The target was a DUF1579 domain-containing protein from Flavobacteriaceae.

Target sequence: MTKTIDSRFVGKWKGSDEGKVIPGQINFWMMHRKINGTFEIIFETHYEDGTAEQFFETGNWYVIDDVFYEYRESDEQTDAYQFEFLSPQIIQFIEINSDNENLYIFKDYKLIEN

Starting nanobody, numbered sequentially like the target: QVQLVESGGGVVQAGGSLRLSCAASGSIAGFSIYAWYRQAPGNVRRLVAAITRITGVTNYEDSVRGRFTISRDNAENTVSLQMNSLKPEDTAIYYCNVSPPVRSSGSGSFSWGQGTQVTVSS

Backbone model:
């Protein structure tokens, strides 16, 4: 199995879980995937009481057999996603989950760089 | 790696109370959320309650709101779940978790402990 760096994922992207994951909070992110297989991400989490927090994370990303992998340095865990490019600027990710038939889907929207 | 140990489960009559506890060992710097999940037989693991580690903001599944209270002790790196007015449908294995902010649902990639069984008899 060979890790690949698919250049289509590179760049700066934004997205959100749309409040679908944890009741009462919404996460927004700005993701920067680099050609060397690293990423940096800033989360902004909004809570029901109107407060928000920012979090920073780093890690590695790669593709194996058309599955997108995302390794987080903070907890040393790897997430796996099926993906579809809806356009060159919109990636849909579908979480691969061993526990159930419930699908979690989110999107990255490419930011235009100057 | 963070390791998690759940405790406090048991058998209780409907209307009773239990308090679950979870100790996290290892470094949790960069981790933002404690949570409790539960898994009933034949079902998927589902979020019950969450609390932000730094600000203490809580969130609850609708079915437990007003009956369960999540709390944390940052000095001891523990999270607790006070469960009052227990019902037979609360019967499940309860798992704790600590996580960074993630793009995932939190169900597939997290390290899980053995859990603690809660059984509510009618």
């Amino acid at each position: 199995m060979t890790k690949t760096i698919d250049s289509r994922f590179v760049g700066k992207w934004k997205g959100s879980d749309e409040g679908k994951v944890i009741p009462g909070q919404i996460n927004f992110w700005m993701m920067h995937r680099k050609i060397n297989g690293t990423f940096e991400i800033i989360f902004e989490t909004h809570y029901e009481d109107g407060t928000a927090e920012q979090f920073f994370e780093t890690g590695n990303w790669y593709v194996i057999d058309d599955v997108f992998y995302e390794y987080r340095e903070s907890d040393e865990q790897t997430d796996a996603y099926q993906f579809e490019f809806l356009s060159p600027q919109i990636i849909q990710f579908i979480e691969i989950n061993s526990d159930n038939e419930n699908l979690y889907i989110f999107k990255d929207y490419k930011l235009i760089e100057n | 790696q963070v390791q998690l140990v759940e405790s406090g489960g048991g058998v209780v009559q409907a209307g009773g109370s239990l308090r679950l506890s979870c100790a996290a060992s290892g470094s949790i710097a960069g981790f933002s959320i404690y949570a409790w999940y539960r898994q009933a037989p034949g079902n998927v693991r589902r979020l019950v309650a969450a609390i932000t580690r730094i600000t203490g903001v809580t969130n609850y599944e609708d079915s437990v709101r007003g009956r369960f209270t999540i709390s944390r002790d940052n000095a001891e790196n523990t999270v607790s779940l006070q469960m009052n007015s227990l019902k037979p449908e609360d019967t499940a294995i309860y798992y704790c978790n600590v996580s960074p902010p993630v793009r995932s649902s939190g169900s597939g990639s997290f390290s899980w402990g053995q859990g603690t069984q809660v059984t509510v008899s009618s």

All structures and binding effects described here were predicted by computation, and none was measured.

The first design put tyrosine in place of the binder's Phe31 in CDR1, with serine in place of Val102 and proline in place of Arg103 in CDR3. The result was a large predicted loss, with no reliable pose. Arg103 had lain against the target's Trp29, Met31, Ile41, Phe43 and Phe106 and formed salt bridges with Glu70 and Asp108. Proline offers neither that reach nor that charge, although the other mutations may have contributed.

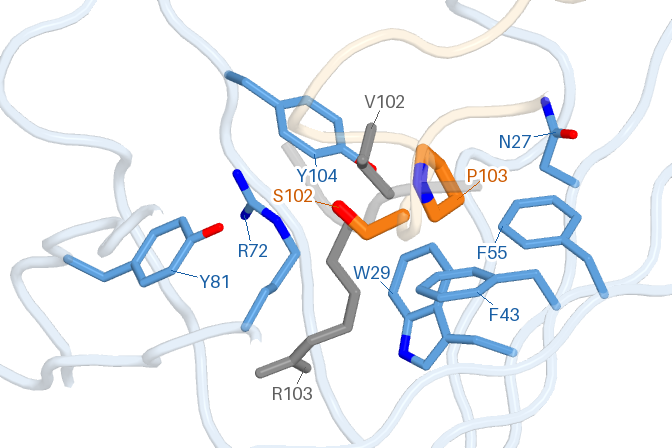
Proline in place of Arg103 and serine in place of Val102 near the target's Trp29, Phe43 and Arg72, with old side chains gray, new ones orange and target residues blue. In every panel, a dashed line is a polar contact in that particular model; the description keeps to bonds found in a majority of the models.

Tyrosine in place of Phe31, on its own, scored below the parent sequence, which was still the starting nanobody. The phenylalanine had rested against the target's Ser74 and Asp75. The added hydroxyl may have fitted poorly there, but the complex was too uncertain to tell.

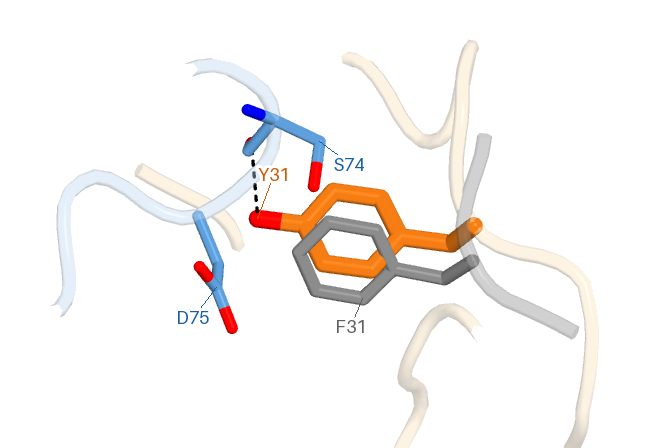
Tyrosine in place of Phe31, beside the target's Ser74 and Asp75.

Arginine in place of Thr52, in CDR2, gave a predicted loss. Threonine had touched the target's Tyr47, and with no dependable pose for the longer, charged residue, the contacts offered no explanation.

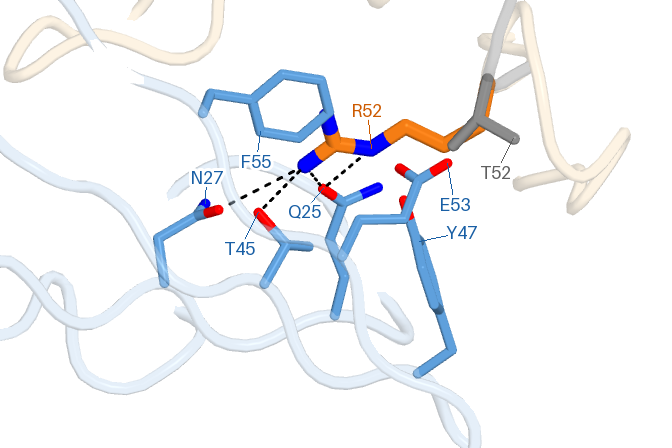
Arginine in place of Thr52, with the target's Thr45, Tyr47 and Glu53.

With glycine in place of both Pro101 and Ser104, the next design scored far below the parent sequence and could not be placed reliably. Pro101 had met the target's Phe43 and Phe55, while Ser104 had touched Asp79 and made a backbone hydrogen bond to Tyr81. Glycine removes side-chain contact and probably loosened CDR3.

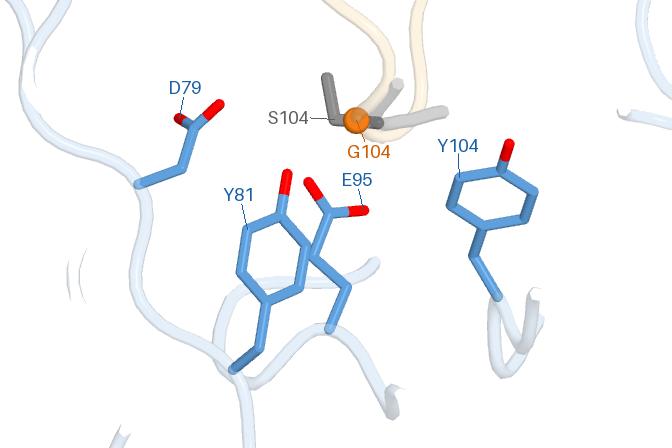
Glycine in place of Ser104, near the target's Asp79, Tyr81 and Glu95.

Arginine in place of both Thr52 and Pro100 produced a predicted gain, and this design became the parent sequence. In a shifted pose, Arg52 kept the contact with the target's Tyr47 and added a salt bridge to Asp49 and a hydrogen bond to Thr51. Where proline had only touched Asp75, Arg100 paired with Glu57 and Asp75 and hydrogen-bonded to Ser74, despite the target's positive Arg72 nearby. Since Arg52 alone had been unfavorable, its value apparently depended on Arg100 or the new pose.

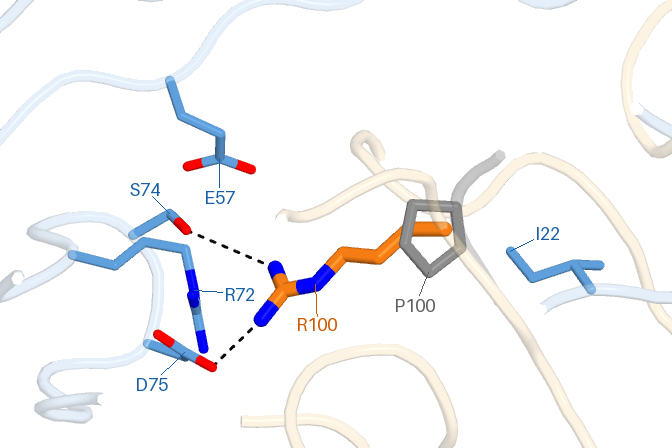
Arginine in place of Pro100 near the target's Glu57, Arg72, Ser74 and Asp75, with the old binder laid onto the new pose.

A design with tryptophan in place of Arg100, alanine in place of Gly108 and tyrosine in place of Phe110 scored below the parent sequence. Tryptophan lay against the target's Phe55, Ser74 and Asp75 but could not keep the salt bridges. Tyr110 lost phenylalanine's contact with Val21 and Ile22, and Ala108 made no lasting contact. Aromatic bulk seemed a poor substitute for charge pairing, though the mutations were not separated.

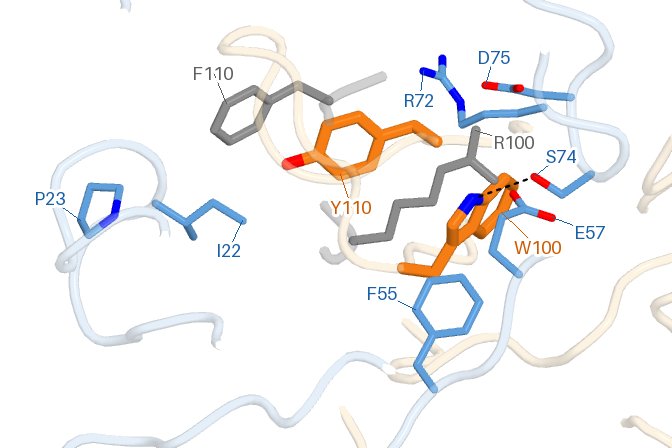
Tryptophan in place of Arg100 and tyrosine in place of Phe110, with the target's Ile22, Phe55, Glu57 and Asp75.

Arginine in place of Ile54, in CDR2, brought a predicted gain and was carried forward. Isoleucine had made no consistent contact, whereas arginine lay against the target's Phe55 and hydrogen-bonded to the backbone of Gln54. Its length and polar tip probably put an idle position to use. The binder's Ser105 and Ser107 also gained hydrogen bonds, to the target's Asn100 and Asp99 respectively.

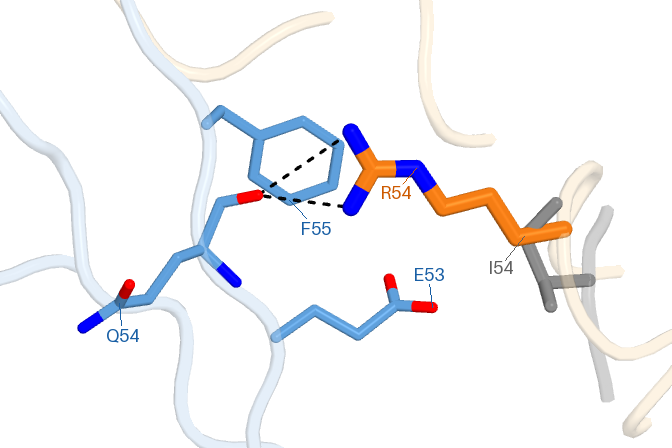
Arginine in place of Ile54, beside the target's Glu53, Gln54 and Phe55.

A large predicted loss followed from serine in place of Gly106 and aspartate in place of Gly108. Like the glycines, the new CDR3 residues only grazed the target, now at Glu95 and Gln77. Farther away, the binder's Arg52 lost its bonds to Asp49 and Thr51, and Arg54 its backbone hydrogen bond. The glycines may have permitted a loop shape that kept CDR2 well seated.

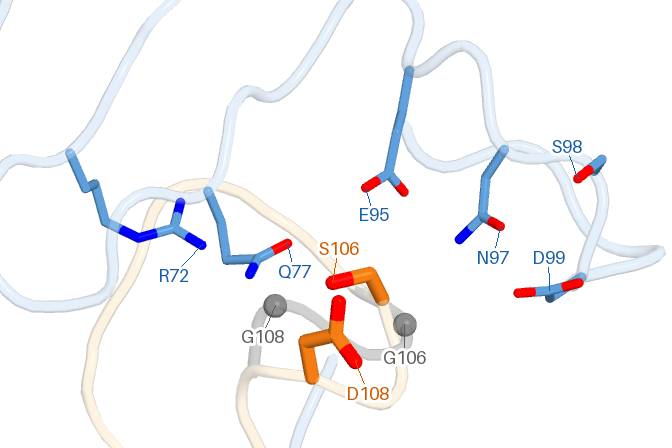
Serine in place of Gly106 and aspartate in place of Gly108, with the target's Arg72, Gln77, Glu95 and Asp99.

Threonine in place of both Ile33 and Val102, with alanine in place of Ser109, scored above the parent sequence and replaced it. The threonines touched the target's Tyr47 and Arg72, respectively, more lightly than their predecessors, and Ala109, like serine, only brushed Val21. These contacts did not explain the gain. It may have arisen indirectly, as the binder's Arg52 added a salt bridge to Glu53 and Ser104 a hydrogen bond to Glu95.

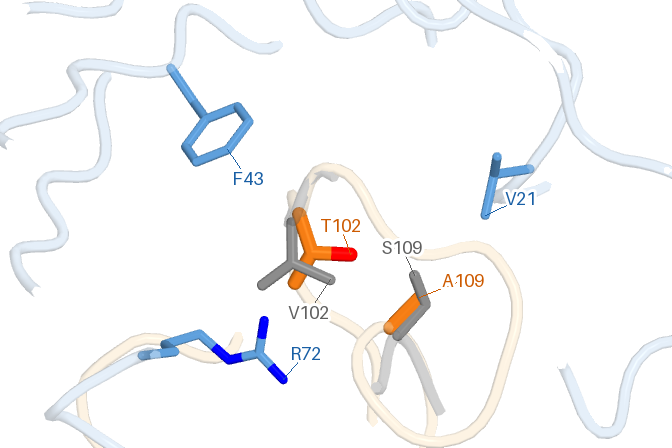
Threonine in place of Val102 and alanine in place of Ser109, near the target's Val21, Phe43 and Arg72.

The next design combined aspartate in place of Pro101, serine in place of Thr102 and glycine in place of Ser104, for a large predicted loss. Asp101 still met the target's Phe43 and Phe55, but such rings are poor partners for a negative charge. Ser102 gained a backbone hydrogen bond to Asn27, while Gly104 gave up serine's bond to Glu95. The pose also moved, parting the binder's Arg52 from Asp49 and Thr51.

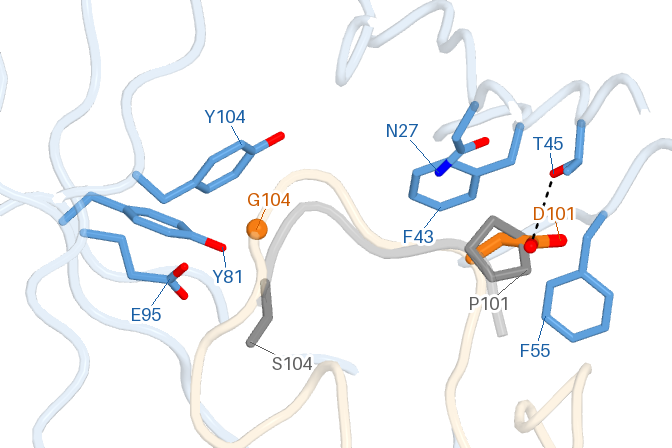
Aspartate in place of Pro101 and glycine in place of Ser104, with the target's Phe43, Phe55, Tyr81 and Glu95.

Isoleucine in place of Ala109 scored far below the parent sequence. It made fuller contact with the target's Val21 and Ile22, but the binder's Ser99 lost Ile22 and Phe110 lost Val21. The branched side chain appeared to crowd its neighbors off this hydrophobic patch.

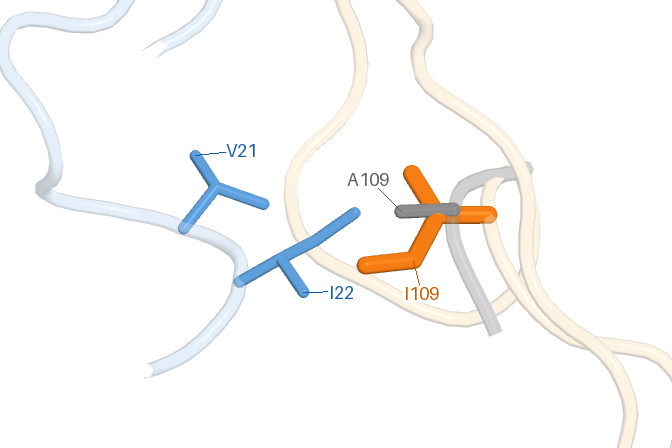
Isoleucine in place of Ala109, beside the target's Val21 and Ile22.

Serine in place of Thr33, leucine in place of Pro101 and glutamine in place of Gly106 together caused a large predicted loss, leaving no trustworthy pose. Thr33 and Gly106 had made only glancing contacts, whereas Pro101 had sat against the target's Asn27, Phe43 and Phe55. Leucine is also hydrophobic, so proline's shape may have mattered, but its part was not isolated.

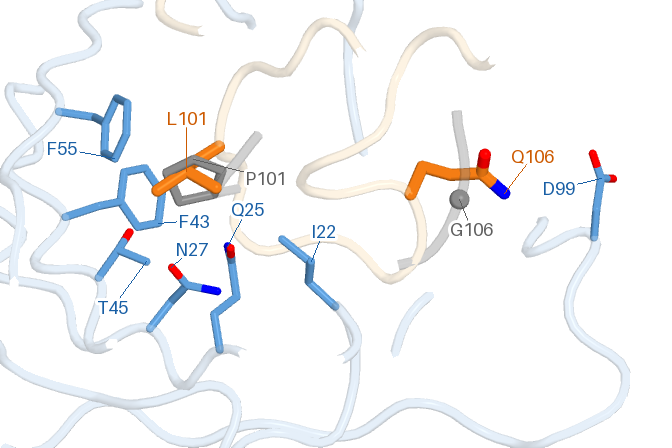
Leucine in place of Pro101 and glutamine in place of Gly106, with the target's Asn27, Phe43, Phe55 and Asp99.

With threonine in place of Ser32 and glycine in place of Phe110, the design fell far below the parent sequence. Thr32 kept serine's contact with the target's Phe55, but Gly110 left Val21 and Ile22 behind. The binder's Arg54 also lost its hold on Gln54 and Phe55. Either crowding near Phe55 or the missing side chain at 110 could have been responsible.

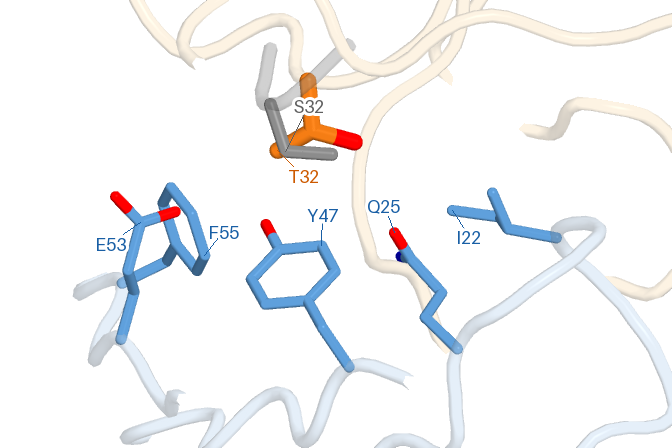
Threonine in place of Ser32, with the target's Tyr47, Glu53 and Phe55.

Asparagine in place of Ser105 and leucine in place of Gly106 led to a predicted loss. Asn105 kept the backbone bond to the target's Glu95 and the contacts with Val21 and Tyr104, but lacked serine's side-chain hydrogen bonds to Glu95 and Asn100. Leu106 engaged Glu95 and Asn97 more closely than glycine had, which apparently did not compensate.

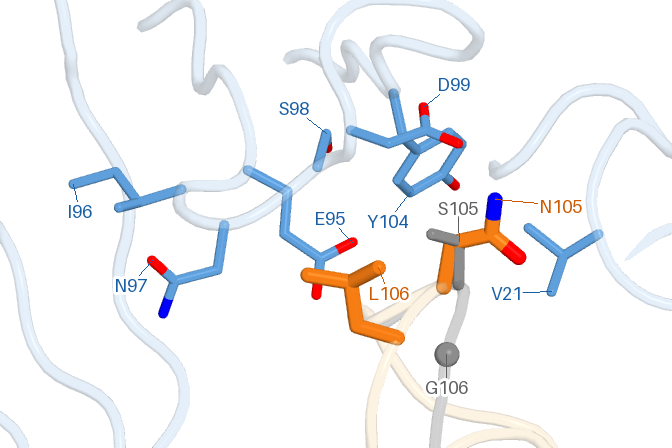
Asparagine in place of Ser105 and leucine in place of Gly106, near the target's Val21, Glu95, Asn97 and Tyr104.

Methionine in place of Ser104 and glutamate in place of Phe110 scored above the parent sequence, and both were kept. Methionine traded serine's hydrogen bond to the target's Glu95 for broader contact along Asp79, Tyr81 and Glu95, which plausibly suited a long, flexible side chain. Glu110 lost Val21 but still reached Ile22, suggesting that an aromatic ring was dispensable there.

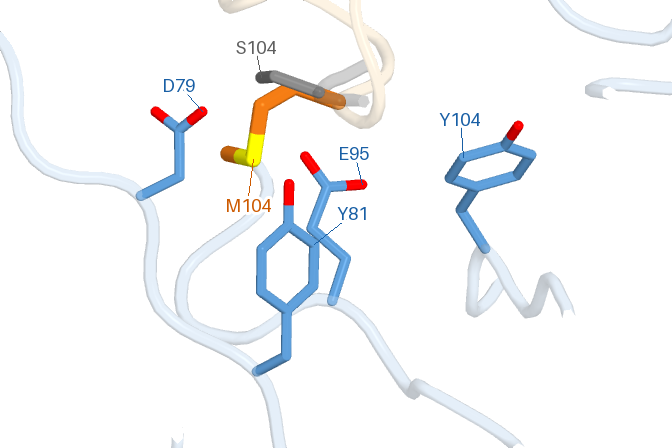
Methionine in place of Ser104, with the target's Asp79, Tyr81 and Glu95.

Histidine in place of Ser27, in CDR1, and asparagine in place of Met104 yielded a large predicted loss. Ser27 had hydrogen-bonded to the backbone of the target's Ser74 and touched Asp75, and histidine did neither. Asn104 formed hydrogen bonds to Asp79 and, through the backbone, Tyr81, but gave up methionine's packing against Tyr81 and Glu95. Either change could have contributed.

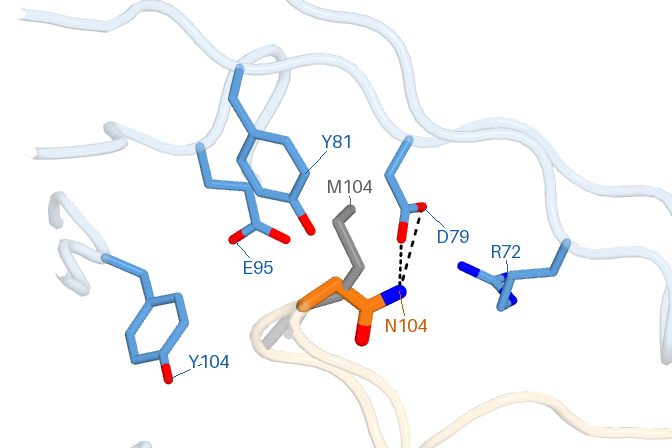
Asparagine in place of Met104, near the target's Asp79, Tyr81 and Glu95.

Isoleucine in place of Arg103, with tryptophan in place of Ala109, scored far below the parent sequence and gave no credible pose. Isoleucine could suit the hydrophobic residues around the target's Trp29 but could not form arginine's salt bridges to Glu70 and Asp108. Tryptophan, meanwhile, added bulk near Val21 and Ile22, where isoleucine had already fared poorly.

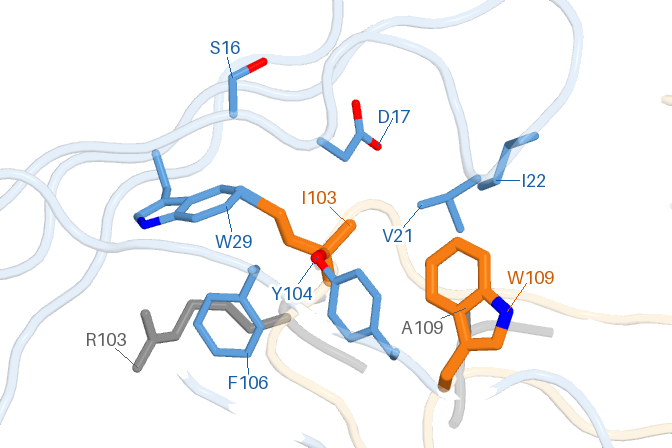
Isoleucine in place of Arg103 and tryptophan in place of Ala109, with the target's Val21, Ile22, Trp29 and Phe106.

Lysine in place of Arg52 resulted in a large predicted loss. It hydrogen-bonded to the target's Tyr47 and touched Glu53, but the bonds to Asp49 and Thr51 disappeared, and the binder's Arg54 came away from Gln54 and Phe55. Because the charge was unchanged, arginine's longer reach and branched hydrogen-bonding group probably made the difference.

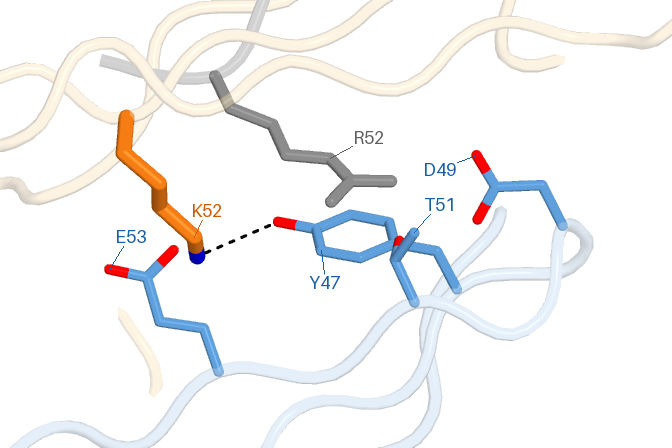
Lysine in place of Arg52, with the target's Tyr47, Asp49, Thr51 and Glu53.

The best design overall was the one that introduced Met104 and Glu110, and it also carried Thr33, Arg52, Arg54, Arg100, Thr102 and Ala109. It scored far above the starting nanobody, with a confidently predicted interface.

Its sequence was: QVQLVESGGGVVQAGGSLRLSCAASGSIAGFSTYAWYRQAPGNVRRLVAAIRRRTGVTNYEDSVRGRFTISRDNAENTVSLQMNSLKPEDTAIYYCNVSRPTRMSGSGAESWGQGTQVTVSS

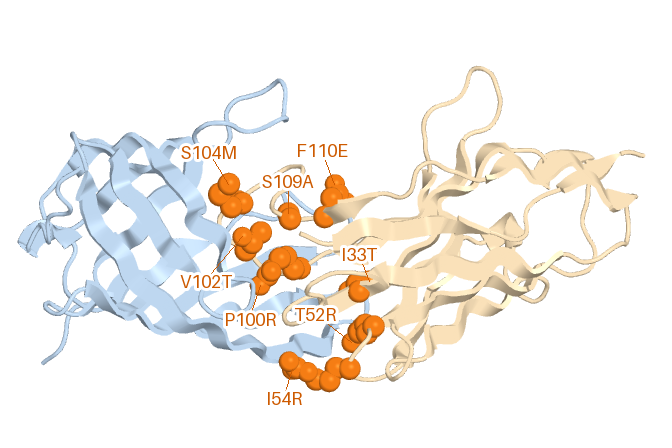
The whole final complex, with the target pale blue, the binder pale orange and side chains that differ from the start as orange spheres.

The predictions favored arginines that combined packing with polar bonds. The binder's Arg103 lay among the target's Trp29, Ile41, Phe43 and Phe106 while pairing with Glu70 and Asp108. Arg100 paired with Glu57 and Asp75, Arg52 joined Tyr47, Asp49 and Thr51, and Arg54 reached Phe55 and the Gln54 backbone. Around these, the favored binder had proline at 101 against the target's Phe43 and Phe55, methionine at 104 along Tyr81, serines at 27, 105 and 107 for hydrogen bonds, and a side chain at 110 able to reach Ile22.

The clearest things to avoid, each predicted from a single mutation, were lysine at binder position 52, a bulky residue such as isoleucine at 109 and, in the starting pose, tyrosine at 31 or arginine at 52 without its partner at 100. Replacing Arg100, Pro101, Arg103 or the glycines at 106 and 108 was also disfavored, though always alongside other mutations. A new local contact was often not enough when it came at the expense of the bonds made by Arg52 and Arg54.